The target is a DUF4911 domain-containing protein from Rhodospirillales, and the sequence used here may be a single domain of it. Its binding site is a helical surface bordered by a loop.

Target sequence: MELVYVYPAERGRGVEAEIVGILRDRFGTVVQTGREERDAERGDRMDVLVTLEVSNDKVEAALTALRAHPLVIDAAARSFGERV

The binder is a nanobody (VHH) that starts as: EVQLLESGGGEVQPGGSLRLSCAASGFTFSFSFMSWYRQAPGKQREWVSTITTGGYNNYAESVKGRFTISRDNAKNTLYLQMSSLRAEDTAVYYCAAIDVTLVDRPSISRDNPPYWGQGTLVTVKP

Modelled complex:
Amino acid sequence: MELVYVYPAERGRGVEAEIVGILRDRFGTVVQTGREERDAERGDRMDVLVTLEVSNDKVEAALTALRAHPLVIDAAARSFGERV
Amino acid sequence: EVQLLESGGGEVQPGGSLRLSCAASGFTFSFSFMSWYRQAPGKQREWVSTITTGGYNNYAESVKGRFTISRDNAKNTLYLQMSSLRAEDTAVYYCAAIDVTLVDRPSISRDNPPYWGQGTLVTVKP
Repeated sequence: MELVYVYPAERGRGVEAEIVGILRDRFGTVVQTGREERDAERGDRMDVLVTLEVSNDKVEAALTALRAHPLVIDAAARSFGERV
Repeated sequence: EVQLLESGGGEVQPGGSLRLSCAASGFTFSFSFMSWYRQAPGKQREWVSTITTGGYNNYAESVKGRFTISRDNAKNTLYLQMSSLRAEDTAVYYCAAIDVTLVDRPSISRDNPPYWGQGTLVTVKP
């Protein structure tokens, strides 16, 4: 299952290392598969969208952990089942 | 067995400063997100700030630039440095904790952290 989360780029890339560390400590196998910088909708900051792969049975707990992080603006599961 | 004990509250003049502390025991402090909340008389409790295991933080808009959250994992202590205090900052301030490594279910929310302190009163004179 693919998850995405968004954080403000100005807070630094160390946020990604912290989040991966927390998720791996709790859930084991977690792989970051993507990273994209984009302007926020209002144009007032740069955001980073990060893509993760987690086991399907851990999706809900991983989203809860992501949403507890004070720098995560948004987090969601993203379906890619349309392809197969 | 989990204990969170706030201290450092008191009376202060507008524009003044206070430093709050929260001593923690009964859990692995370094595996936690630590937060401050506050509740003014007659109002709902509101989130003030959260600091992560690695020291990343965020603040409610009403306190940005005036309050600084910090932690000392060696001392199991959370801090809130408050500056430029205003009358609307008058409240009971609470320390709260979420252990991100022991949560088995998505039952944790900002509205219901599992661990809370007793609170310390901050009064900013009018």

All structures and binding outcomes described here come from computation, not measurement. Residues are numbered sequentially along each chain, not by an antibody scheme.

At the start, the nanobody's CDR2 meets target residues R11, G14, V15 and E18 on the helical surface and H69, P70 and L71 in the loop. F33 of CDR1 lies between that loop and target I22, while CDR3 reaches target I22 and R26. Each variant is built on, and compared with, the best design so far, called the reference. Mutations always name nanobody residues.

The first variant is Y56R+V103I. In CDR2, Y56 rests against target G14, V15, E18 and L71 and hydrogen-bonds to the backbone of G14 and V15. In CDR3, the backbone of V103 bonds to target R26. Predicted binding is far weaker, and the nanobody has no reliable placement. Losing the broad face of the tyrosine ring seems a likelier cause than the modest change to isoleucine, though the two are not separated.

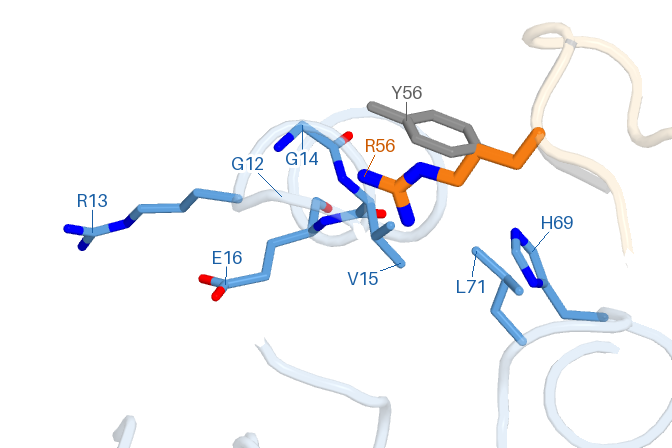
Y56R laid onto the reference pose near target G14, V15 and L71, with the old side chain gray, the new one orange and target residues blue. Here and below, any dashes link polar atoms that lie close in one sampled model; the text follows the consensus of the predictions, so the two can differ.

T50W+V103Q changes a CDR2 threonine that touches target P70, together with the valine whose backbone meets target R26. This variant comes out far behind in the prediction, with no dependable binding geometry. Tryptophan may be too large for the space beside the proline, but the glutamine could also contribute.

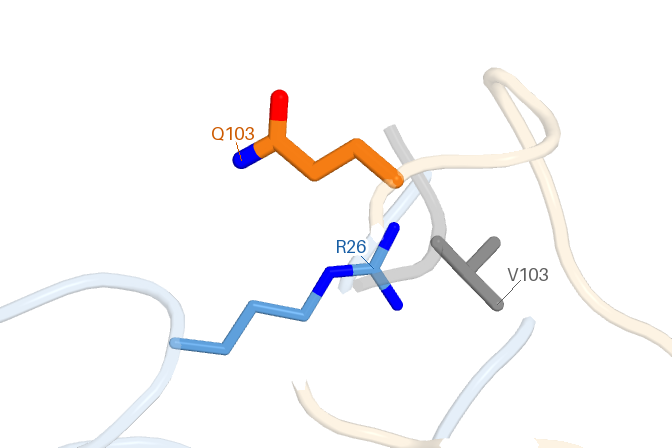
V103Q overlaid on the reference pose, with target R26.

In F33K+Y56F, the CDR1 phenylalanine that lies against target I22, A68, H69 and P70 becomes lysine, and Y56, which bonds to the backbone of target G14 and V15, becomes phenylalanine. The pair is expected to hurt badly, and no convincing complex forms in the model. It puts a charge on a largely nonpolar patch and removes the tyrosine's hydroxyl, and either could be responsible.

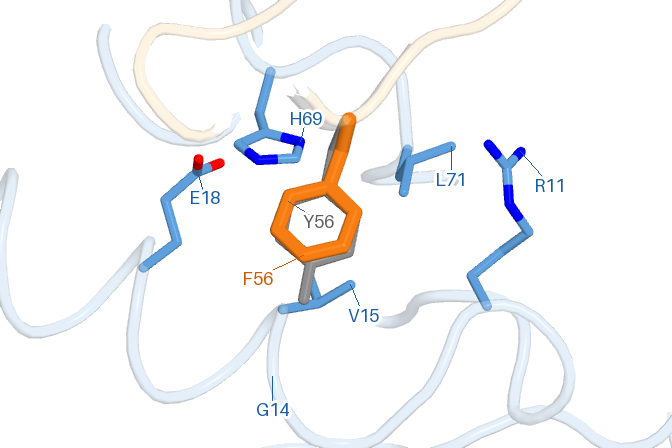
Y56F placed on the reference pose among target G14, V15, E18 and L71.

T52S+T101G trims two threonines. T52 in CDR2 hydrogen-bonds to target E18 and touches H69 and P70, whereas T101 in CDR3 has no consistent partner. The variant comes out ahead in the prediction and becomes the reference. S52 keeps the threonine's contacts, and G101 only grazes target R26. Around them, R26 trades its bond to the nanobody's V103 backbone for a salt bridge with D99 and a bond to the F31 backbone, while V100 leaves target I22 and N58 leaves target L71. Glycine's flexibility may let CDR3 settle differently, but neither mutation can be credited alone.

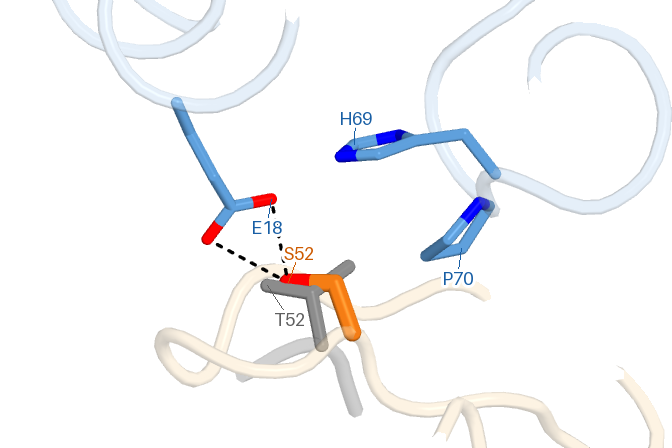
T52S beside target E18, H69 and P70.

N58Y replaces a CDR2 asparagine that sits against target P70 and hydrogen-bonds to its backbone. Predicted binding is much weaker, and the position of the nanobody becomes uncertain. A short amide can bond to a backbone at close range, where a tyrosine ring probably cannot fit.

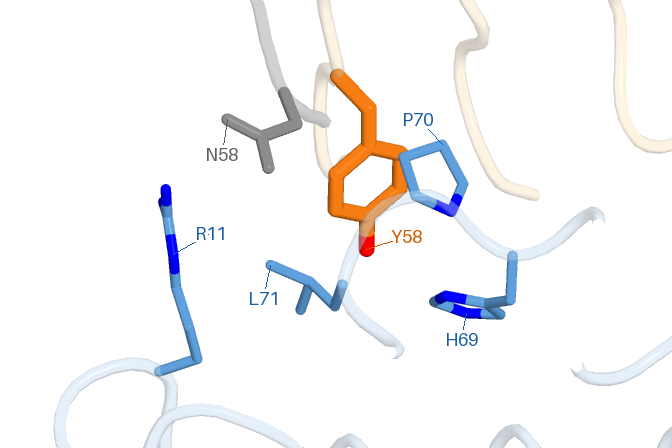
N58Y with target R11, H69, P70 and L71.

S52L alters the serine that bonds to target E18 and touches H69 and P70. The prediction puts it far behind the reference, without a trustworthy arrangement of the two proteins. Serine and threonine both offer a hydroxyl to the glutamate, whereas leucine has none and likely crowds the loop.

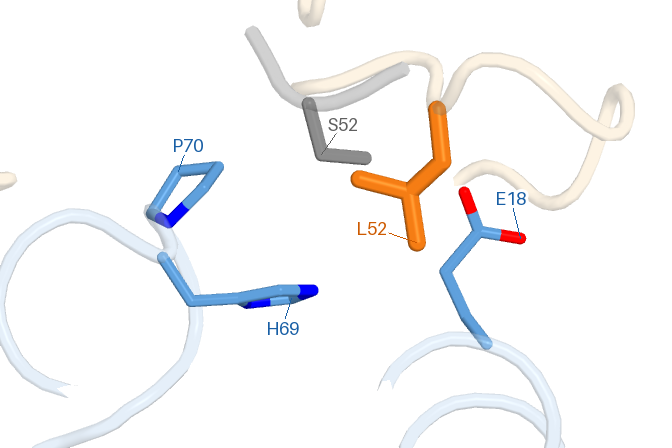
S52L next to target E18, H69 and P70.

F33I+S52R changes that same serine along with F33, which in this reference contacts target I22, A68 and H69. Together they are expected to hurt greatly, and no clear binding mode emerges. Arginine could in principle pair with target E18, but it may be too long for this spot. The loss of the phenyl ring is an equally plausible cause.

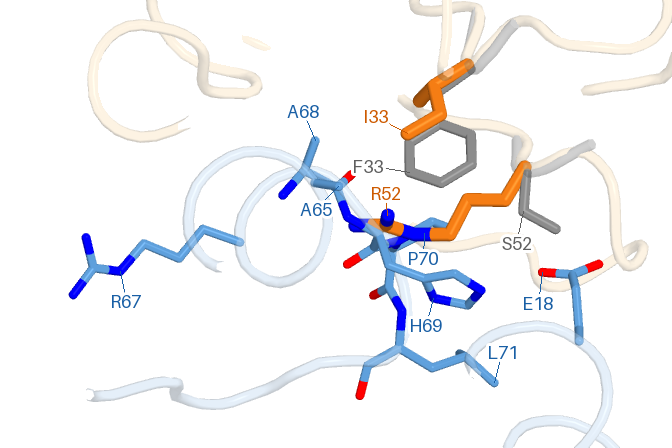
S52R and F33I superimposed on the reference pose, near target E18, A68, H69 and P70.

D99R reverses the charge of the CDR3 aspartate that forms a salt bridge with target R26. The variant falls far behind in the prediction and cannot be placed with confidence. An attraction has presumably turned into repulsion between arginines.

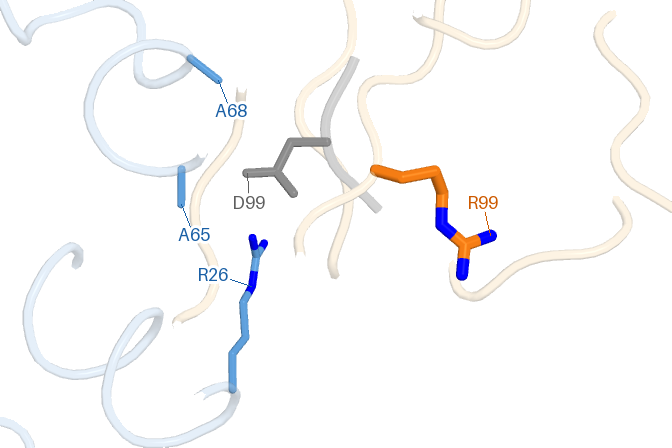
D99R laid onto the reference pose, with target R26, A65 and A68.

F33Q changes only the ring that covers target I22, A68 and H69. Predicted binding is far weaker, with no settled complex. A flexible, polar amide is probably a poor substitute for a flat hydrophobic surface here.

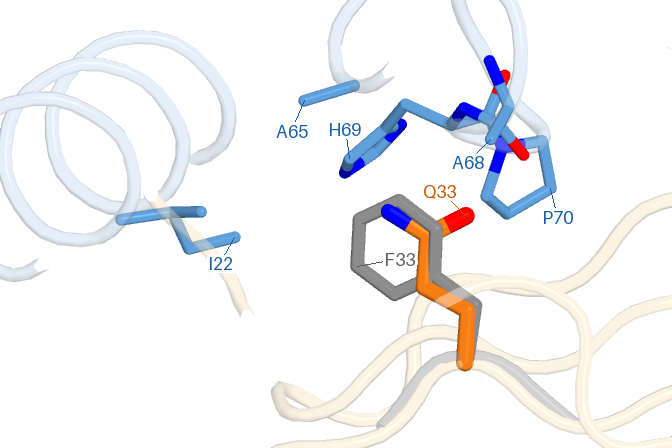
F33Q overlaid on the reference pose beside target I22, A68, H69 and P70.

D99Q puts a neutral amide in place of the aspartate paired with target R26. This mutation is expected to hurt severely. Q99 makes no lasting contact with the target, and the bond from the nanobody's F31 backbone to R26 also disappears. Since a neutral residue fares badly as well as a positive one, this reference appears to depend on a negative partner for R26.

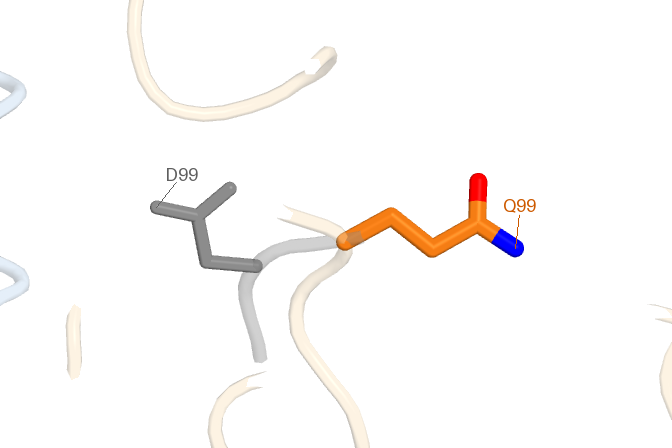
D99Q with the reference nanobody laid onto the variant's pose, and no target residue near enough to draw.

G101D adds an acidic side chain to the CDR3 glycine that only brushes target R26. Predicted binding is about the same, so the reference keeps glycine. D101 lies against R26 and forms a salt bridge with it, but the arginine loses its links to the nanobody's D99 and F31. The new interaction seems to replace the old ones without adding to them.

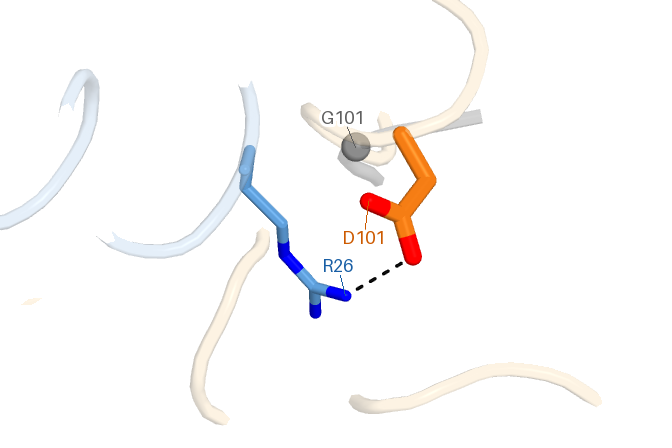
G101D with target R26.

V100L lengthens a CDR3 valine that has no regular target contact in the current reference. Predicted binding is stronger, and this variant takes over as the reference. L100 reaches target I22, and the backbones of L100 and G101 hydrogen-bond to target R26. The nanobody's F31 gives up its backbone bond to R26 and settles against target I22 and D25. The longer side chain probably improves the hydrophobic fit. The D99 salt bridge is lost, which suggests that it is dispensable when R26 has other partners.

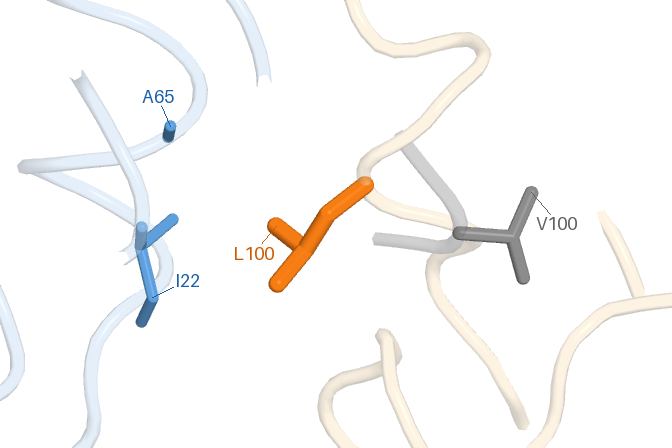
V100L near target I22 and A65.

F33M offers a flexible hydrophobic chain in place of the ring on target I22, A68 and H69. It comes out far behind in the prediction, leaving no credible bound geometry. Taken with F33Q, this suggests that hydrophobicity alone is not enough and that the ring's shape and rigidity matter.

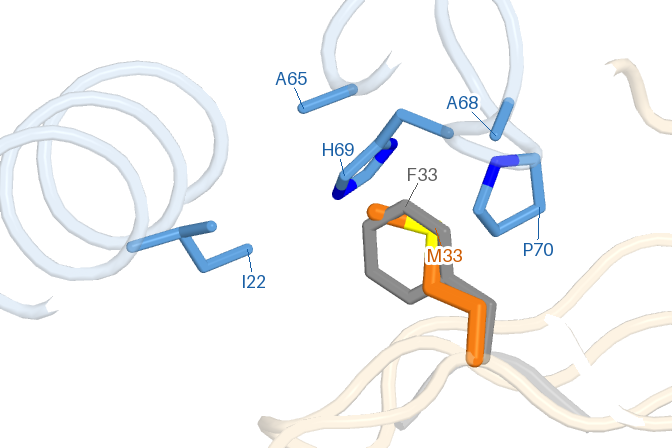
F33M among target I22, A65, A68, H69 and P70.

G54H gives a side chain to the CDR2 glycine whose backbone bonds to target E18. The prediction is essentially level, and the mutation is not carried forward. H54 keeps the backbone bond, leans on E18 and adds a side-chain hydrogen bond to it. These extra contacts do not explain the unchanged result, although the cost of taking polar groups out of water may offset them.

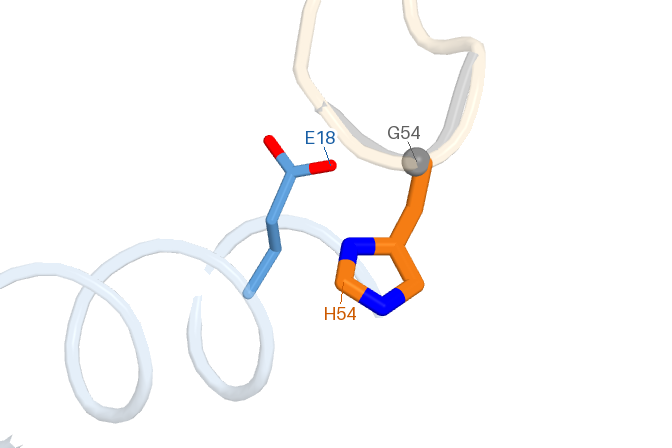
G54H beside target E18.

R105D reverses the charge of a CDR3 arginine that has no persistent contact with the target. The change is expected to help, and it joins the reference. D105 only skims target T64, while the nanobody's V103 gains contact with target A65. So faint a direct contact hardly explains the gain. The aspartate may shift the loop, or suit the nearby positive charge of the target better than arginine does.

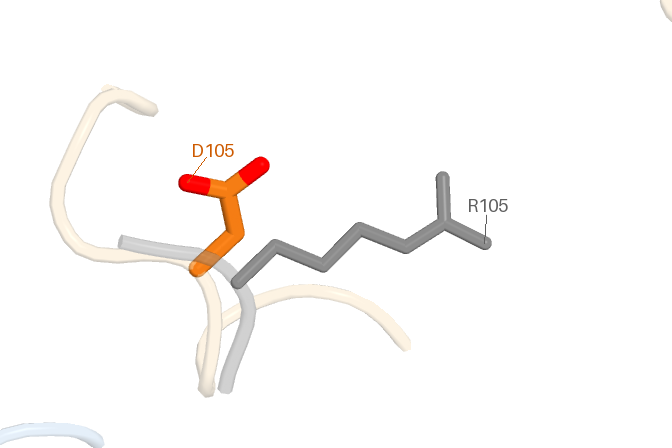
R105D, with no target residue close enough to be shown.

V103D places a charge on the CDR3 valine that now nestles against target A61, T64 and A65. Predicted binding is weaker. D103 leaves that patch and bonds to target R26 through its backbone, while the nanobody's G101 loses its own bond to R26 and T53 gains one to target E18. The new polar contacts apparently do not repay the loss of nonpolar packing.

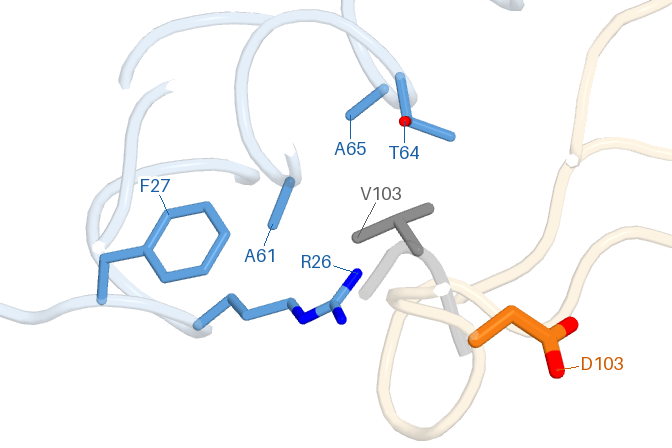
V103D with target R26, F27, A61, T64 and A65.

N57T+V103N changes the same valine and a CDR2 asparagine whose backbone bonds to target R11. The pair lands far behind in the prediction. T57 preserves the backbone bond, but N103 makes only glancing contact with target R26 and T64. Elsewhere, T53 gains a bond to target E18 and L100 reaches target A65. Lost valine packing would agree with V103D, but the contacts do not explain the larger drop, and N57T may share the blame.

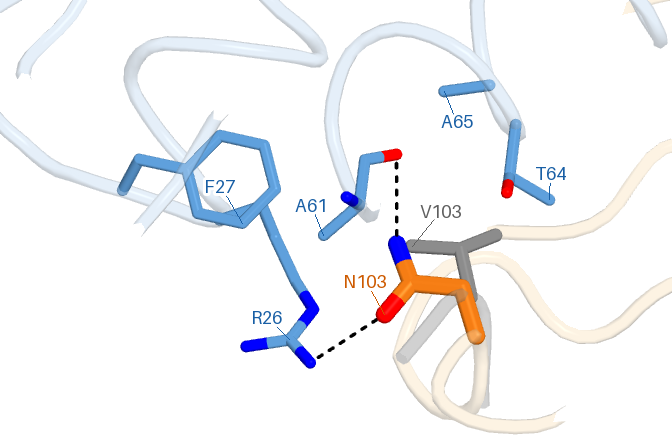
V103N near target R26, F27, A61, T64 and A65.

F31Y adds a hydroxyl to the CDR1 ring that rests on target I22, D25 and R26. Predicted binding hardly changes, and the reference retains phenylalanine. Y31 stays against I22 and D25 and hydrogen-bonds to the backbone of I22 and R26, while the nanobody's L100 loses its backbone bond to R26. Gain and loss plausibly cancel.

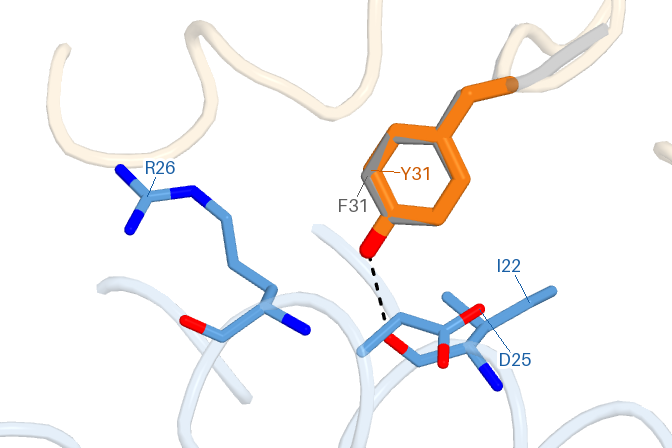
F31Y against target I22, D25 and R26.

The best design overall is T52S+V100L+T101G+R105D. Its predicted binding is far stronger than that of the starting nanobody, and its interface is modelled with confidence.

Final sequence: EVQLLESGGGEVQPGGSLRLSCAASGFTFSFSFMSWYRQAPGKQREWVSTISTGGYNNYAESVKGRFTISRDNAKNTLYLQMSSLRAEDTAVYYCAAIDLGLVDDPSISRDNPPYWGQGTLVTVKP

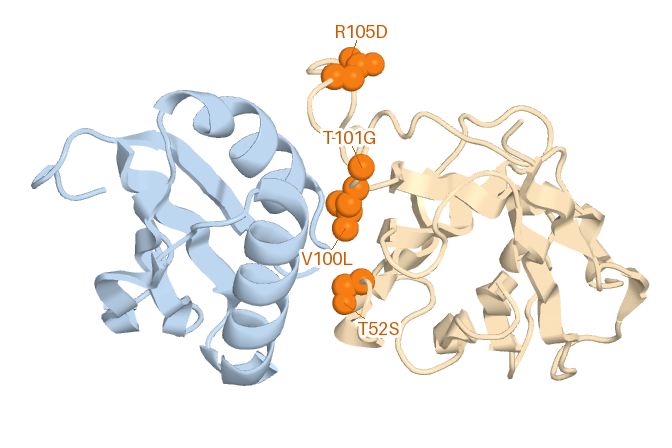
The whole final complex, with the target pale blue, the nanobody pale orange and the side chains that differ from the start as orange spheres.

Against this target, the predictions favor a binder that covers target I22 with hydrophobic side chains, chiefly phenylalanine at 33, leucine at 100 and an aromatic ring at 31, where phenylalanine and tyrosine do about equally well. Facing target E18 and the loop around P70, they favor small polar residues, namely T50, S52 and N58, with Y56 supplying a ring and a hydroxyl beside target G14 and V15.

In CDR3, they favor a nonpolar valine at 103 against target A61, T64 and A65, aspartate over arginine at 105, and acidic or backbone partners for target R26. In the final model those partners are D104 and the backbones of L100 and G101. The nanobody's I108 also touches target T64, and R110 bonds to the backbone of target R67, H69 and V72, though neither position is varied here.

The changes to avoid, by these predictions, are bulky residues at 52 and 58, loss of the ring at 33, polar residues at 103, and removing a partner of target R26 without supplying another. Changes at 50 and 56 also look risky, although they appear only alongside other mutations. An added hydrogen bond or salt bridge is expected to bring little when it merely displaces an existing one.